# Redesigning a minibinder against an anti-sigma factor antagonist

The target was an anti-sigma factor antagonist from Deinococci, possibly a single domain of it: MIEWTQPTPGVAHFTITGRLDAHEAPKLRESFERAREAGASRFEVAMDRVDFMDSSGLAAVVSGLKASRLEGGELIIVSPSPMVRKVLELTLLDQVIPIANAASSGEGSS

Our starting point was an 82-residue minibinder: SFYGFSKEDQLIMLLYLILFELAQINGYSKKSLKKLYNKYKDNLDEFGVDVDKFIKLIKYYRKDDGKELRKAYKKFIEKLKQ

Backbone model:
């Protein structure tokens, strides 16, 4: 399941729950494009409830990273689940995608 | 996407994940390979990779301890750092 909101101008917040695979990846890409069309350039992607992610899902996240950077913004993964964190480390994407932890104090809603 | 998200790049990412998982379980047995094939079957089907082709790809990239695959994947990662 993929939902998104625009909590402040220029910022889109995405929540991904469950599987991020070849079935869900097109939906995520579409959500990024909708948010970009709505004027967002900073994408905050909450992945604390993602329990499966494959290369299709990864490619969708990377496409969002590229889209946000083309607009002068950034894509940040917020509170990745242990499975997502492991995949990001295995793929070296933790070296290119900023990771934030919204589960601790002081960050606000995720 | 125009930033190297070809079907080829996506398969390289998947195989990179699979080889790392195989190394963690210390197993290239037929049982381990079939278990991993079944885990990733839907993704592999997207690329036309059945169980026989999957085993051939793993054996091919395993020959040099994954060096060729890591090199290809690092080129992709470097494109993303730009």
């Amino acid at each position: 399941m993929i939902e998104w909101t625009q909590p402040t101008p220029g910022v889109a917040h995405f929540t991904i729950t469950g599987r991020l695979d070849a079935h869900e990846a097109p939906k995520l890409r579409e959500s990024f494009e909708r948010a970009r069309e709505a004027g967002a350039s900073r994408f905050e992607v909450a992945m604390d409830r993602v329990d499966f992610m494959d290369s299709s899902g990864l490619a969708a996240v990377v496409s969002g990273l590229k889209a946000s950077r083309l607009e002068g913004g950034e894509l940040i993964i917020v509170s990745p689940s242990p499975m997502v964190r492991k995949v990001l480390e295995l793929t070296l994407l933790d070296q290119v995608i900023p990771i934030a932890n919204a589960a601790s104090s002081g960050e606000g809603s995720s | 996407s125009f930033y190297g998200f070809s079907k080829e790049d996506q398969l390289i990412m998947l195989l990179y994940l699979i080889l790392f998982e195989l190394a963690q379980i210390n197993g290239y047995s037929k049982k381990s390979l079939k278990k991993l094939y079944n885990k990733y079957k839907d993704n592999l089907d997207e690329f036309g990779v059945d169980v026989d082709k999957f085993i051939k790809l793993i054996k091919y990239y395993r020959k040099d301890d994954g060096k060729e695959l890591r090199k290809a994947y690092k080129k992709f990662i470097e494109k993303l750092k730009q």

The site we will be looking at was mostly helical. On the target, one stretch from S55 to L70 and another from K86 to V96 presented hydrophobic side chains among polar ones, with the loop residues F52 and D54 alongside.

Every structure and binding effect here came from computation, and none from measurement. Each round was compared with the baseline, the best design up to that point. Mutations always refer to the binder.

## Round 1: L14A

We began by trimming L14, in the binder's first helix, to alanine. The starting design could not be placed reliably on the target, so the leucine had no known partners.

Predicted binding was weaker, and the mutation was dropped. The variant could not be placed either, leaving no contacts to explain why.

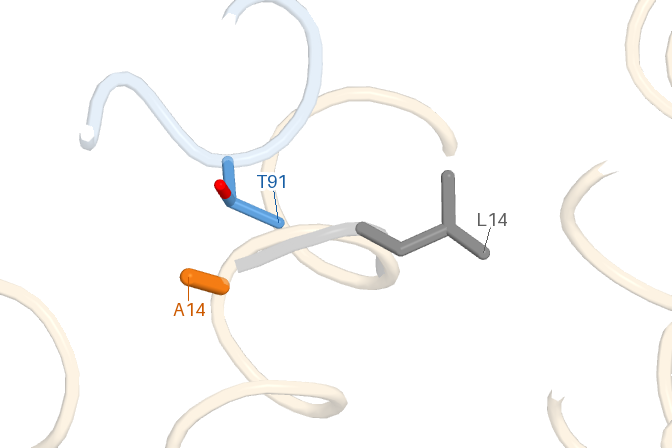
L14A near target T91, with the old binder laid onto the new pose; in close-ups the old side chain is gray, the new one orange and target residues blue. Each close-up shows one of several predicted models, with close polar atoms joined by dashes; some don't hold up in repeat predictions, and the text doesn't count them.

## Round 2: K81I

Next, K81 in helix 4, its contacts also unknown, went from a flexible, charged lysine to a branched, hydrophobic isoleucine.

The predicted effect was negative. The pose remained uncertain, so the cause was unclear, and lysine stayed.

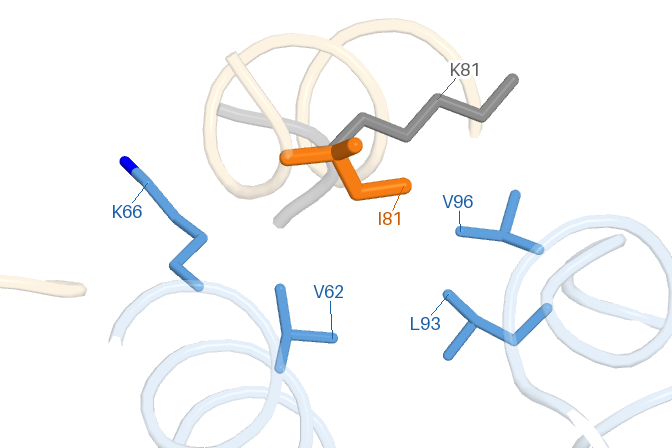
K81I with target V62, K66, L93 and V96, the old binder overlaid on the new pose.

## Round 3: Y3I

Y3, in the binder's opening loop and with no established partner, gave up its aromatic ring for isoleucine.

Predicted binding was essentially unchanged. No dependable pose emerged, and the starting design remained the baseline.

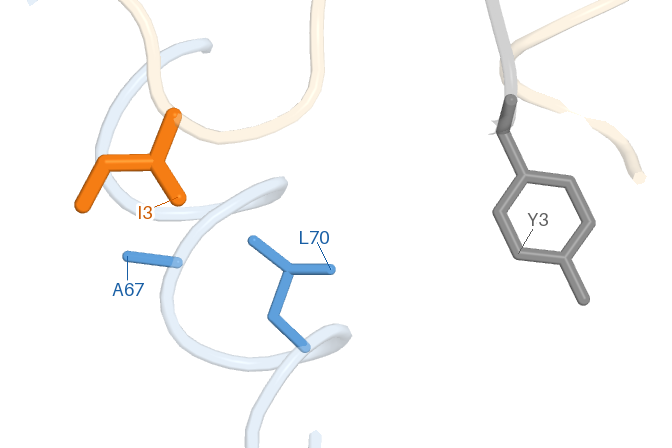
Y3I with target A67 and L70, the old binder overlaid on the new pose.

## Round 4: Y3W and F20T

The same tyrosine then became a larger tryptophan, while F20 in helix 1 became a small, polar threonine. Neither original residue had contacts we could trust.

The pair brought neither a predicted gain nor a loss, and was set aside. With the placement still unresolved, we could not tell whether both were neutral or their effects cancelled.

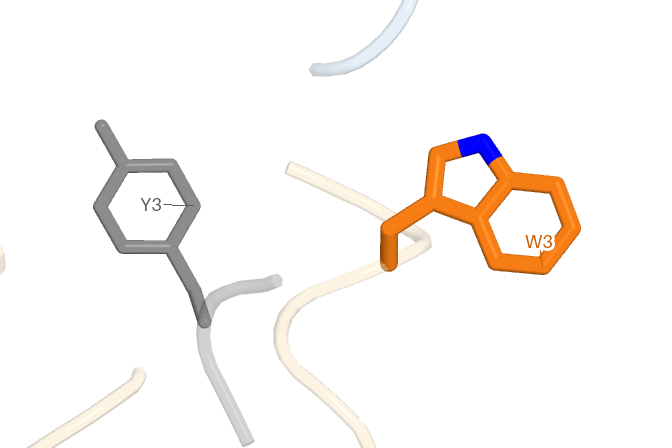
Y3W, with the old binder overlaid on the new pose and no target residue close enough to draw.

## Round 5: N43D and Y73N

Here N43 in helix 2 acquired a negative charge, and Y73 in helix 4 exchanged its ring for a short amide. What they had touched was unknown.

Predicted binding stayed about level, and neither was kept. This variant also lacked a clear position on the target.

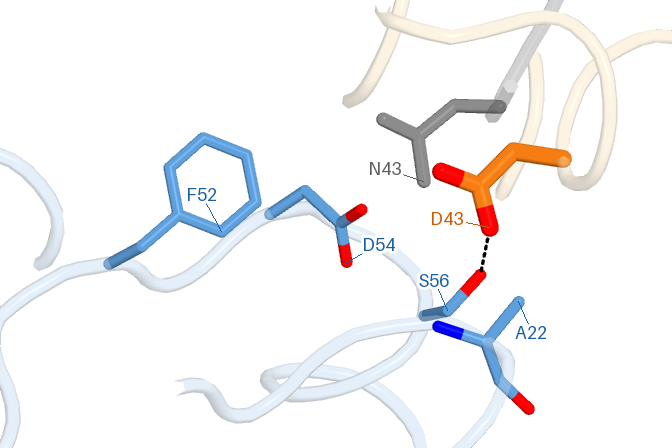
N43D with target A22, F52, D54 and S56.

## Round 6: L80D

L80, in helix 4 and without assignable contacts, was replaced by aspartate.

The result was a predicted loss, so leucine stayed. There was no reliable interface to inspect, although aspartate generally favors helices less than leucine does and is costly to bury.

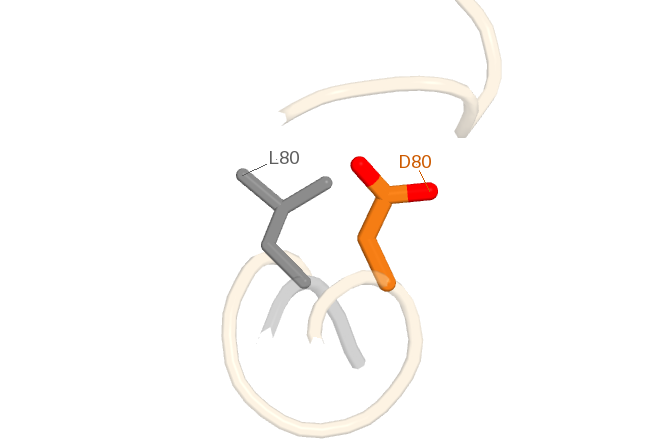
L80D, with the old binder overlaid on the new pose and no target residue within drawing range.

## Round 7: Y73Q

We returned to Y73, its partners still undefined, this time with glutamine alone.

Predicted binding was reduced, and the baseline stood. Without a settled pose, nothing explained why this amide fared worse than the pair containing asparagine.

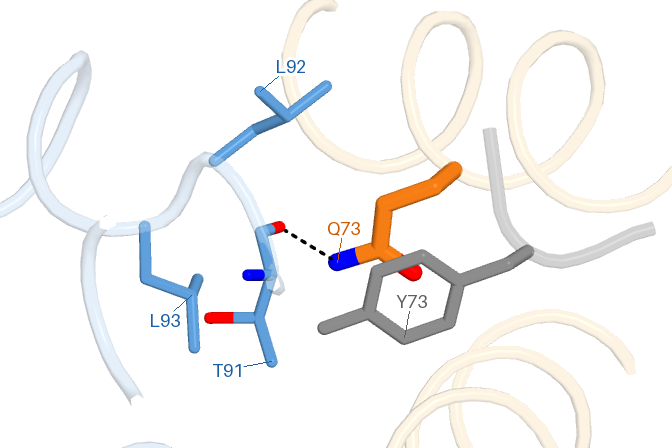
Y73Q with target T91, L92 and L93.

## Round 8: F5L and E46D

F5 in the opening loop became leucine, and E46 in helix 2 was shortened to aspartate. Neither had known target contacts.

Predicted binding improved, and this pair became the baseline. For the first time, the binder had a credible pose. L5 rested against target A59 and V62, while D46 made no consistent contact. Leucine may have fitted that small hydrophobic patch better than a rigid ring, but because the mutations came together, neither could take the credit alone.

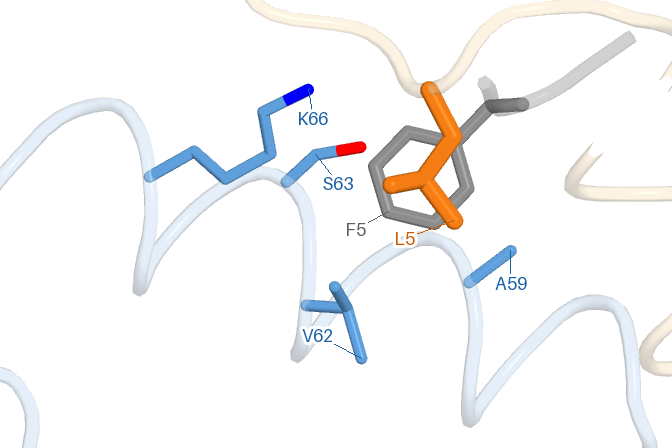
F5L with target A59, V62, S63 and K66.

## Round 9: F20G

Now we had contacts to follow. F20, in helix 1, lay against target L90, and glycine removed its side chain entirely.

The predicted gain was large, and G20 was carried forward. The glycine only grazed L90, but the rest of the helix rearranged its contacts. Binder Q10 gained a backbone hydrogen bond to target S55, and binder M13 settled against that same serine. Binder Y16 traded a hydrogen bond to the backbone of L90 for packing against it.

The ring had probably kept the helix from seating well. Threonine had brought no such benefit, but it was tested with a second mutation in a design that had no clear pose.

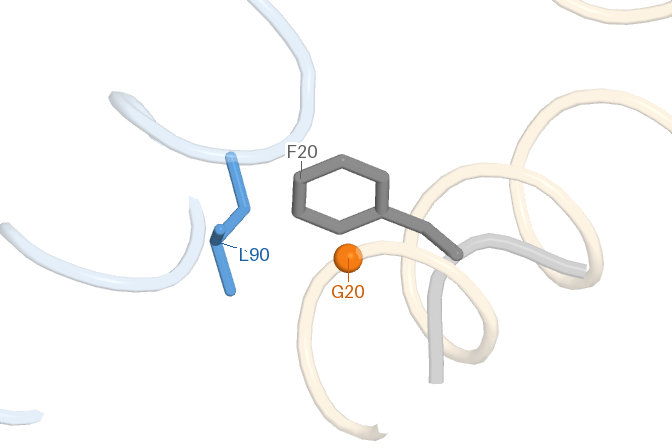
F20G beside target L90.

## Round 10: L44S

L44 in helix 2 had no persistent contact with the target. It was changed to a small, polar serine.

Predicted binding was much weaker, and the mutation was discarded. Serine made no lasting contact either, yet binder Q10 and M13 lost their contacts with target S55, and binder K81 stopped packing against target Q95. The leucine may have supported the binder's own fold, holding other residues in position.

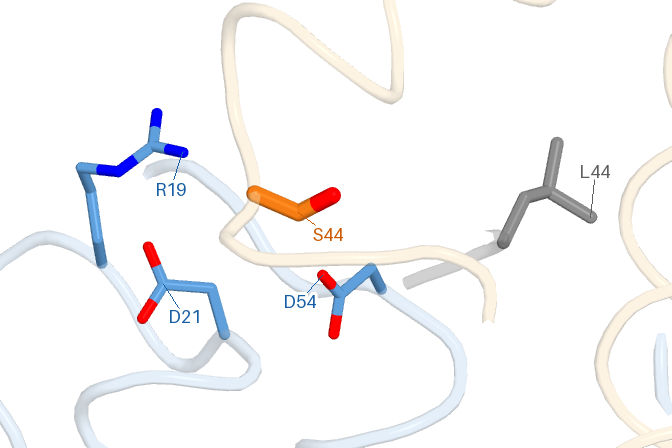
L44S with target R19, D21 and D54, the old binder overlaid on the new pose.

## Round 11: F47S

Further along helix 2, F47 just brushed target S55. It too became serine.

The predicted effect was strongly negative, so phenylalanine stayed. S47 made no regular target contact. Binder N43 gained a hydrogen bond to target D54 but lost one to the backbone of S55. Binder Q10 also lost its bond to S55, and binder K74 left target L92. Such scattered changes suggested that the ring helped organize the binder.

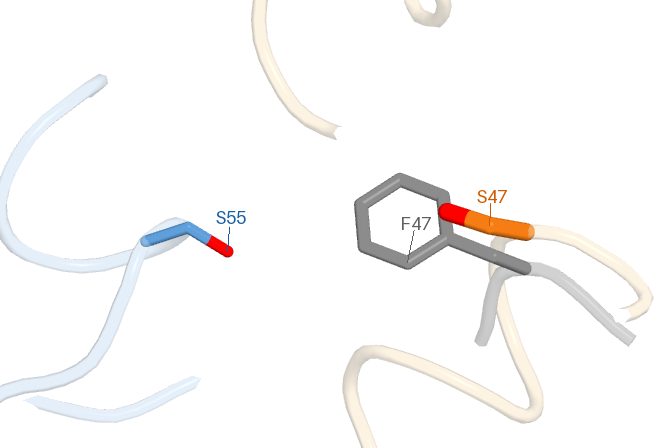
F47S beside target S55.

## Round 12: N43Y

Binder N43 sat against target D54 and hydrogen-bonded to S55 and S56, including the backbone of S55. Tyrosine put a bulky ring in its place.

This gave a large predicted loss and was not kept. The binder could no longer be positioned with confidence. A compact amide can both donate and accept hydrogen bonds at close range, and tyrosine was probably too large to reproduce that arrangement.

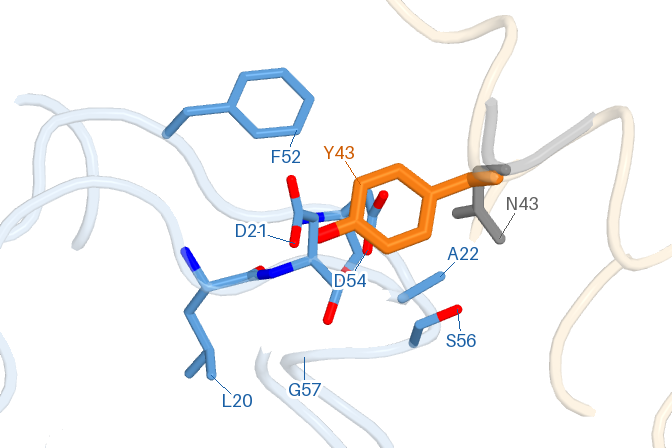
N43Y laid onto the earlier pose, with target residues including F52, D54 and S56.

## Round 13: K81M

Binder K81 hydrogen-bonded to target Q95 and lay against Q95 and V96. Methionine offered similar reach without the charge.

Predicted binding hardly moved, and the baseline kept its lysine. M81 retained only the V96 contact, suggesting that the bond to Q95 contributed little. An unbranched chain might suit this position better than the isoleucine of round 2, though that was tested on a different baseline.

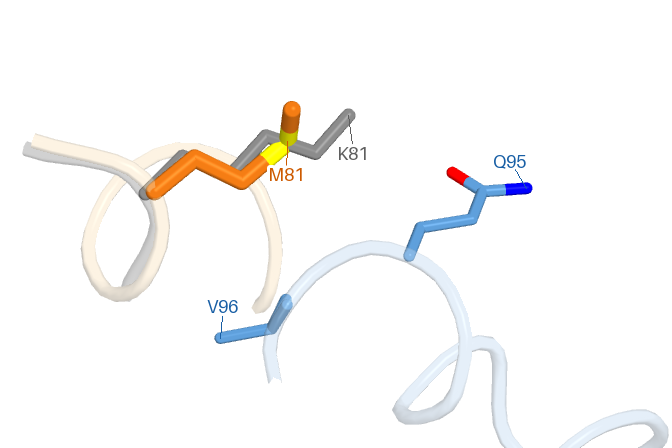
K81M with target Q95 and V96.

## Round 14: Y73L

Binder Y73 leaned on target T91 and L92 and hydrogen-bonded to the backbone of T91. Leucine preserved hydrophobic character but removed the ring and hydroxyl.

Predicted binding fell sharply, and tyrosine was retained. The variant had no trustworthy pose. Tyrosine's combination of a broad surface and a polar tip probably mattered in this interface. The earlier amides, tried before any pose had formed, could not test that idea cleanly.

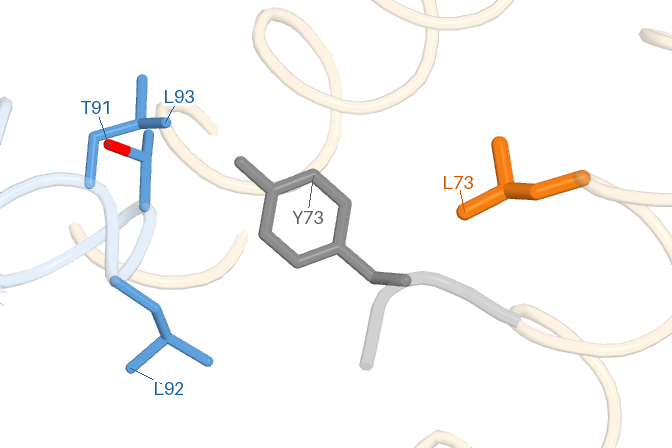
Y73L laid onto the earlier pose, with target T91, L92 and L93.

## Round 15: G4E

Back in the opening loop, G4 made glancing contact with target S63 and K66. Glutamate added a negatively charged side chain.

Predicted binding was stronger, and E4 joined the baseline. It touched target R29 and S63 only lightly. Next door, binder Y3 gained a backbone hydrogen bond to S63, while binder K81 lost its packing against target Q95. Replacing glycine may have steadied the loop. Attraction to R29 was also possible, although no salt bridge appeared.

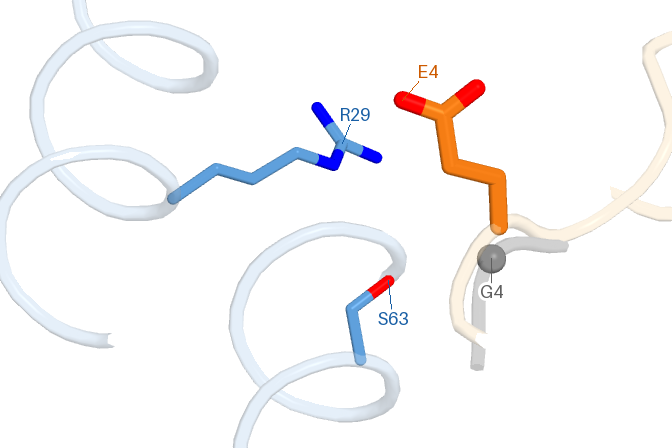
G4E with target R29 and S63.

## Round 16: F2N and N43T

F2, in the opening loop, rested on target L70 and became asparagine. N43, with its contacts to target D54, S55 and S56, became threonine.

Together they produced a predicted loss, and both were dropped. N2 merely skimmed target K66. T43 hydrogen-bonded to D54 and S56 but no longer to S55, and binder E4 gained a bond to target S63. Losing the hydrophobic contact, the S55 bonds, or both could have been responsible.

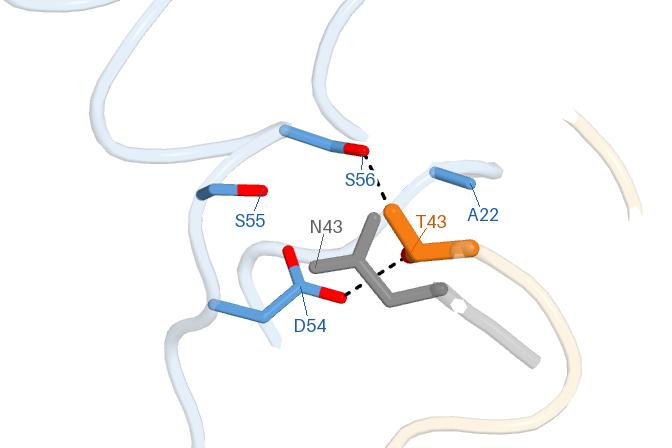
N43T with target A22, D54, S55 and S56.

## Round 17: N43T and L44S

Threonine again replaced N43 at the target's D54 to S56 stretch, now with serine replacing L44, which had no regular target partner.

Predicted binding was greatly reduced, leaving the baseline in place. T43 lay against target A22 instead, with S44 just reaching it. Binder L80 picked up target K66, but binder Q10 lost its bond to S55 and binder Q24 came away from target L90. Since L44S alone had carried a large predicted cost, threonine's share was unclear.

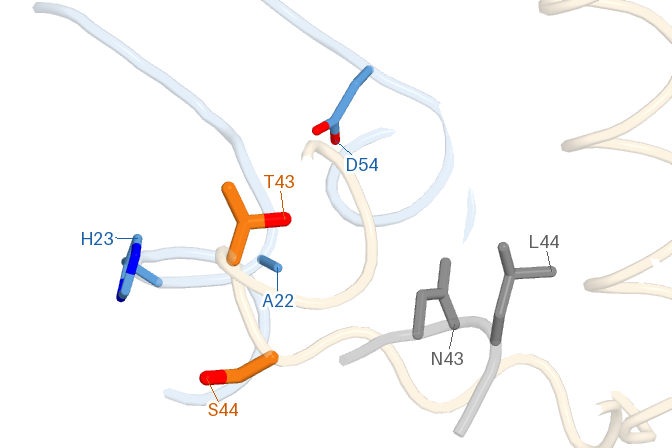
N43T and L44S with target A22, H23 and D54, the old binder overlaid on the new pose.

## Round 18: L44S

L44S was then tried alone on the baseline containing E4, where the leucine still made no sustained target contact.

Once more the predicted loss was large, and leucine stayed. S44 found no stable partner, binder Q10 and M13 again lost target S55, and binder Y3 slipped off target K66. The repetition strengthened the case for an indirect, structural role.

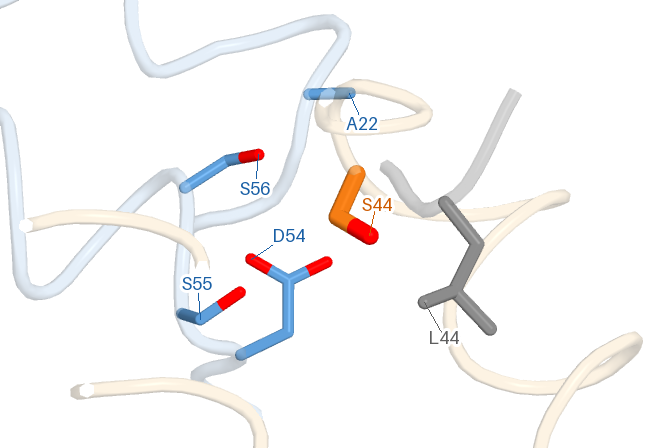
L44S with target A22, D54, S55 and S56, the old binder overlaid on the new pose.

## Round 19: L44S and F47I

L44S was paired with isoleucine at binder F47. Of the two original residues, only the phenylalanine touched the target consistently, and only lightly, at S55.

Predicted binding was far weaker, and neither mutation was adopted. No reliable pose survived. Isoleucine evidently did not compensate for the missing leucine, though its own effect could not be separated.

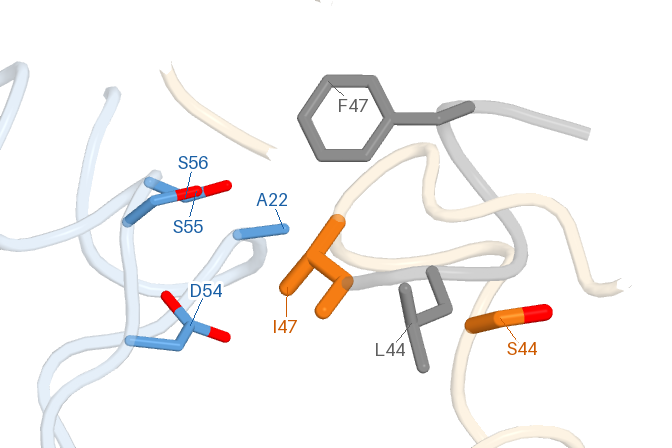
F47I and L44S laid onto the earlier pose, with target A22, D54, S55 and S56.

## The resulting design

The best design came from round 15 and carried G4E, F5L, F20G and E46D. Its modelled interface was well defined, and its predicted binding was much stronger than at the start.

Its sequence was: SFYELSKEDQLIMLLYLILGELAQINGYSKKSLKKLYNKYKDNLDDFGVDVDKFIKLIKYYRKDDGKELRKAYKKFIEKLKQ

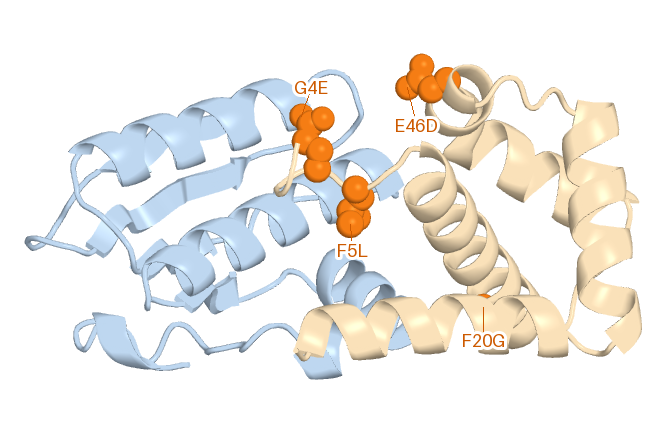
The final complex, with the target pale blue, the binder pale orange and side chains that differ from the start as orange spheres.

## What this target wanted from a binder

The predictions favored hydrophobic coverage of both helical stretches. On the first, binder F2 and Y3 covered target L70, L5 met A59 and V62, and M13 met S55 and L58. On the second, binder Y16 and L17 covered target L90 and T91, while I77 and L80 reached V96. Many of these positions were never tested individually.

They also favored well-placed hydrogen bonds: a compact asparagine at binder 43 for target S55 and S56, tyrosine at 73 for the backbone of T91, and backbone bonds linking binder Y3 to S63 and Q10 to S55. Glycine was preferred at binder 20, opposite target L90, and glutamate at 4. Position 81 accepted either lysine or methionine.

The choices to avoid, by these predictions, were a bulky ring at binder 20 or 43, leucine at 73, and serine at 44 or 47. Those last two positions favored their large hydrophobic side chains despite hardly meeting the target, probably because they held the binding surface in shape.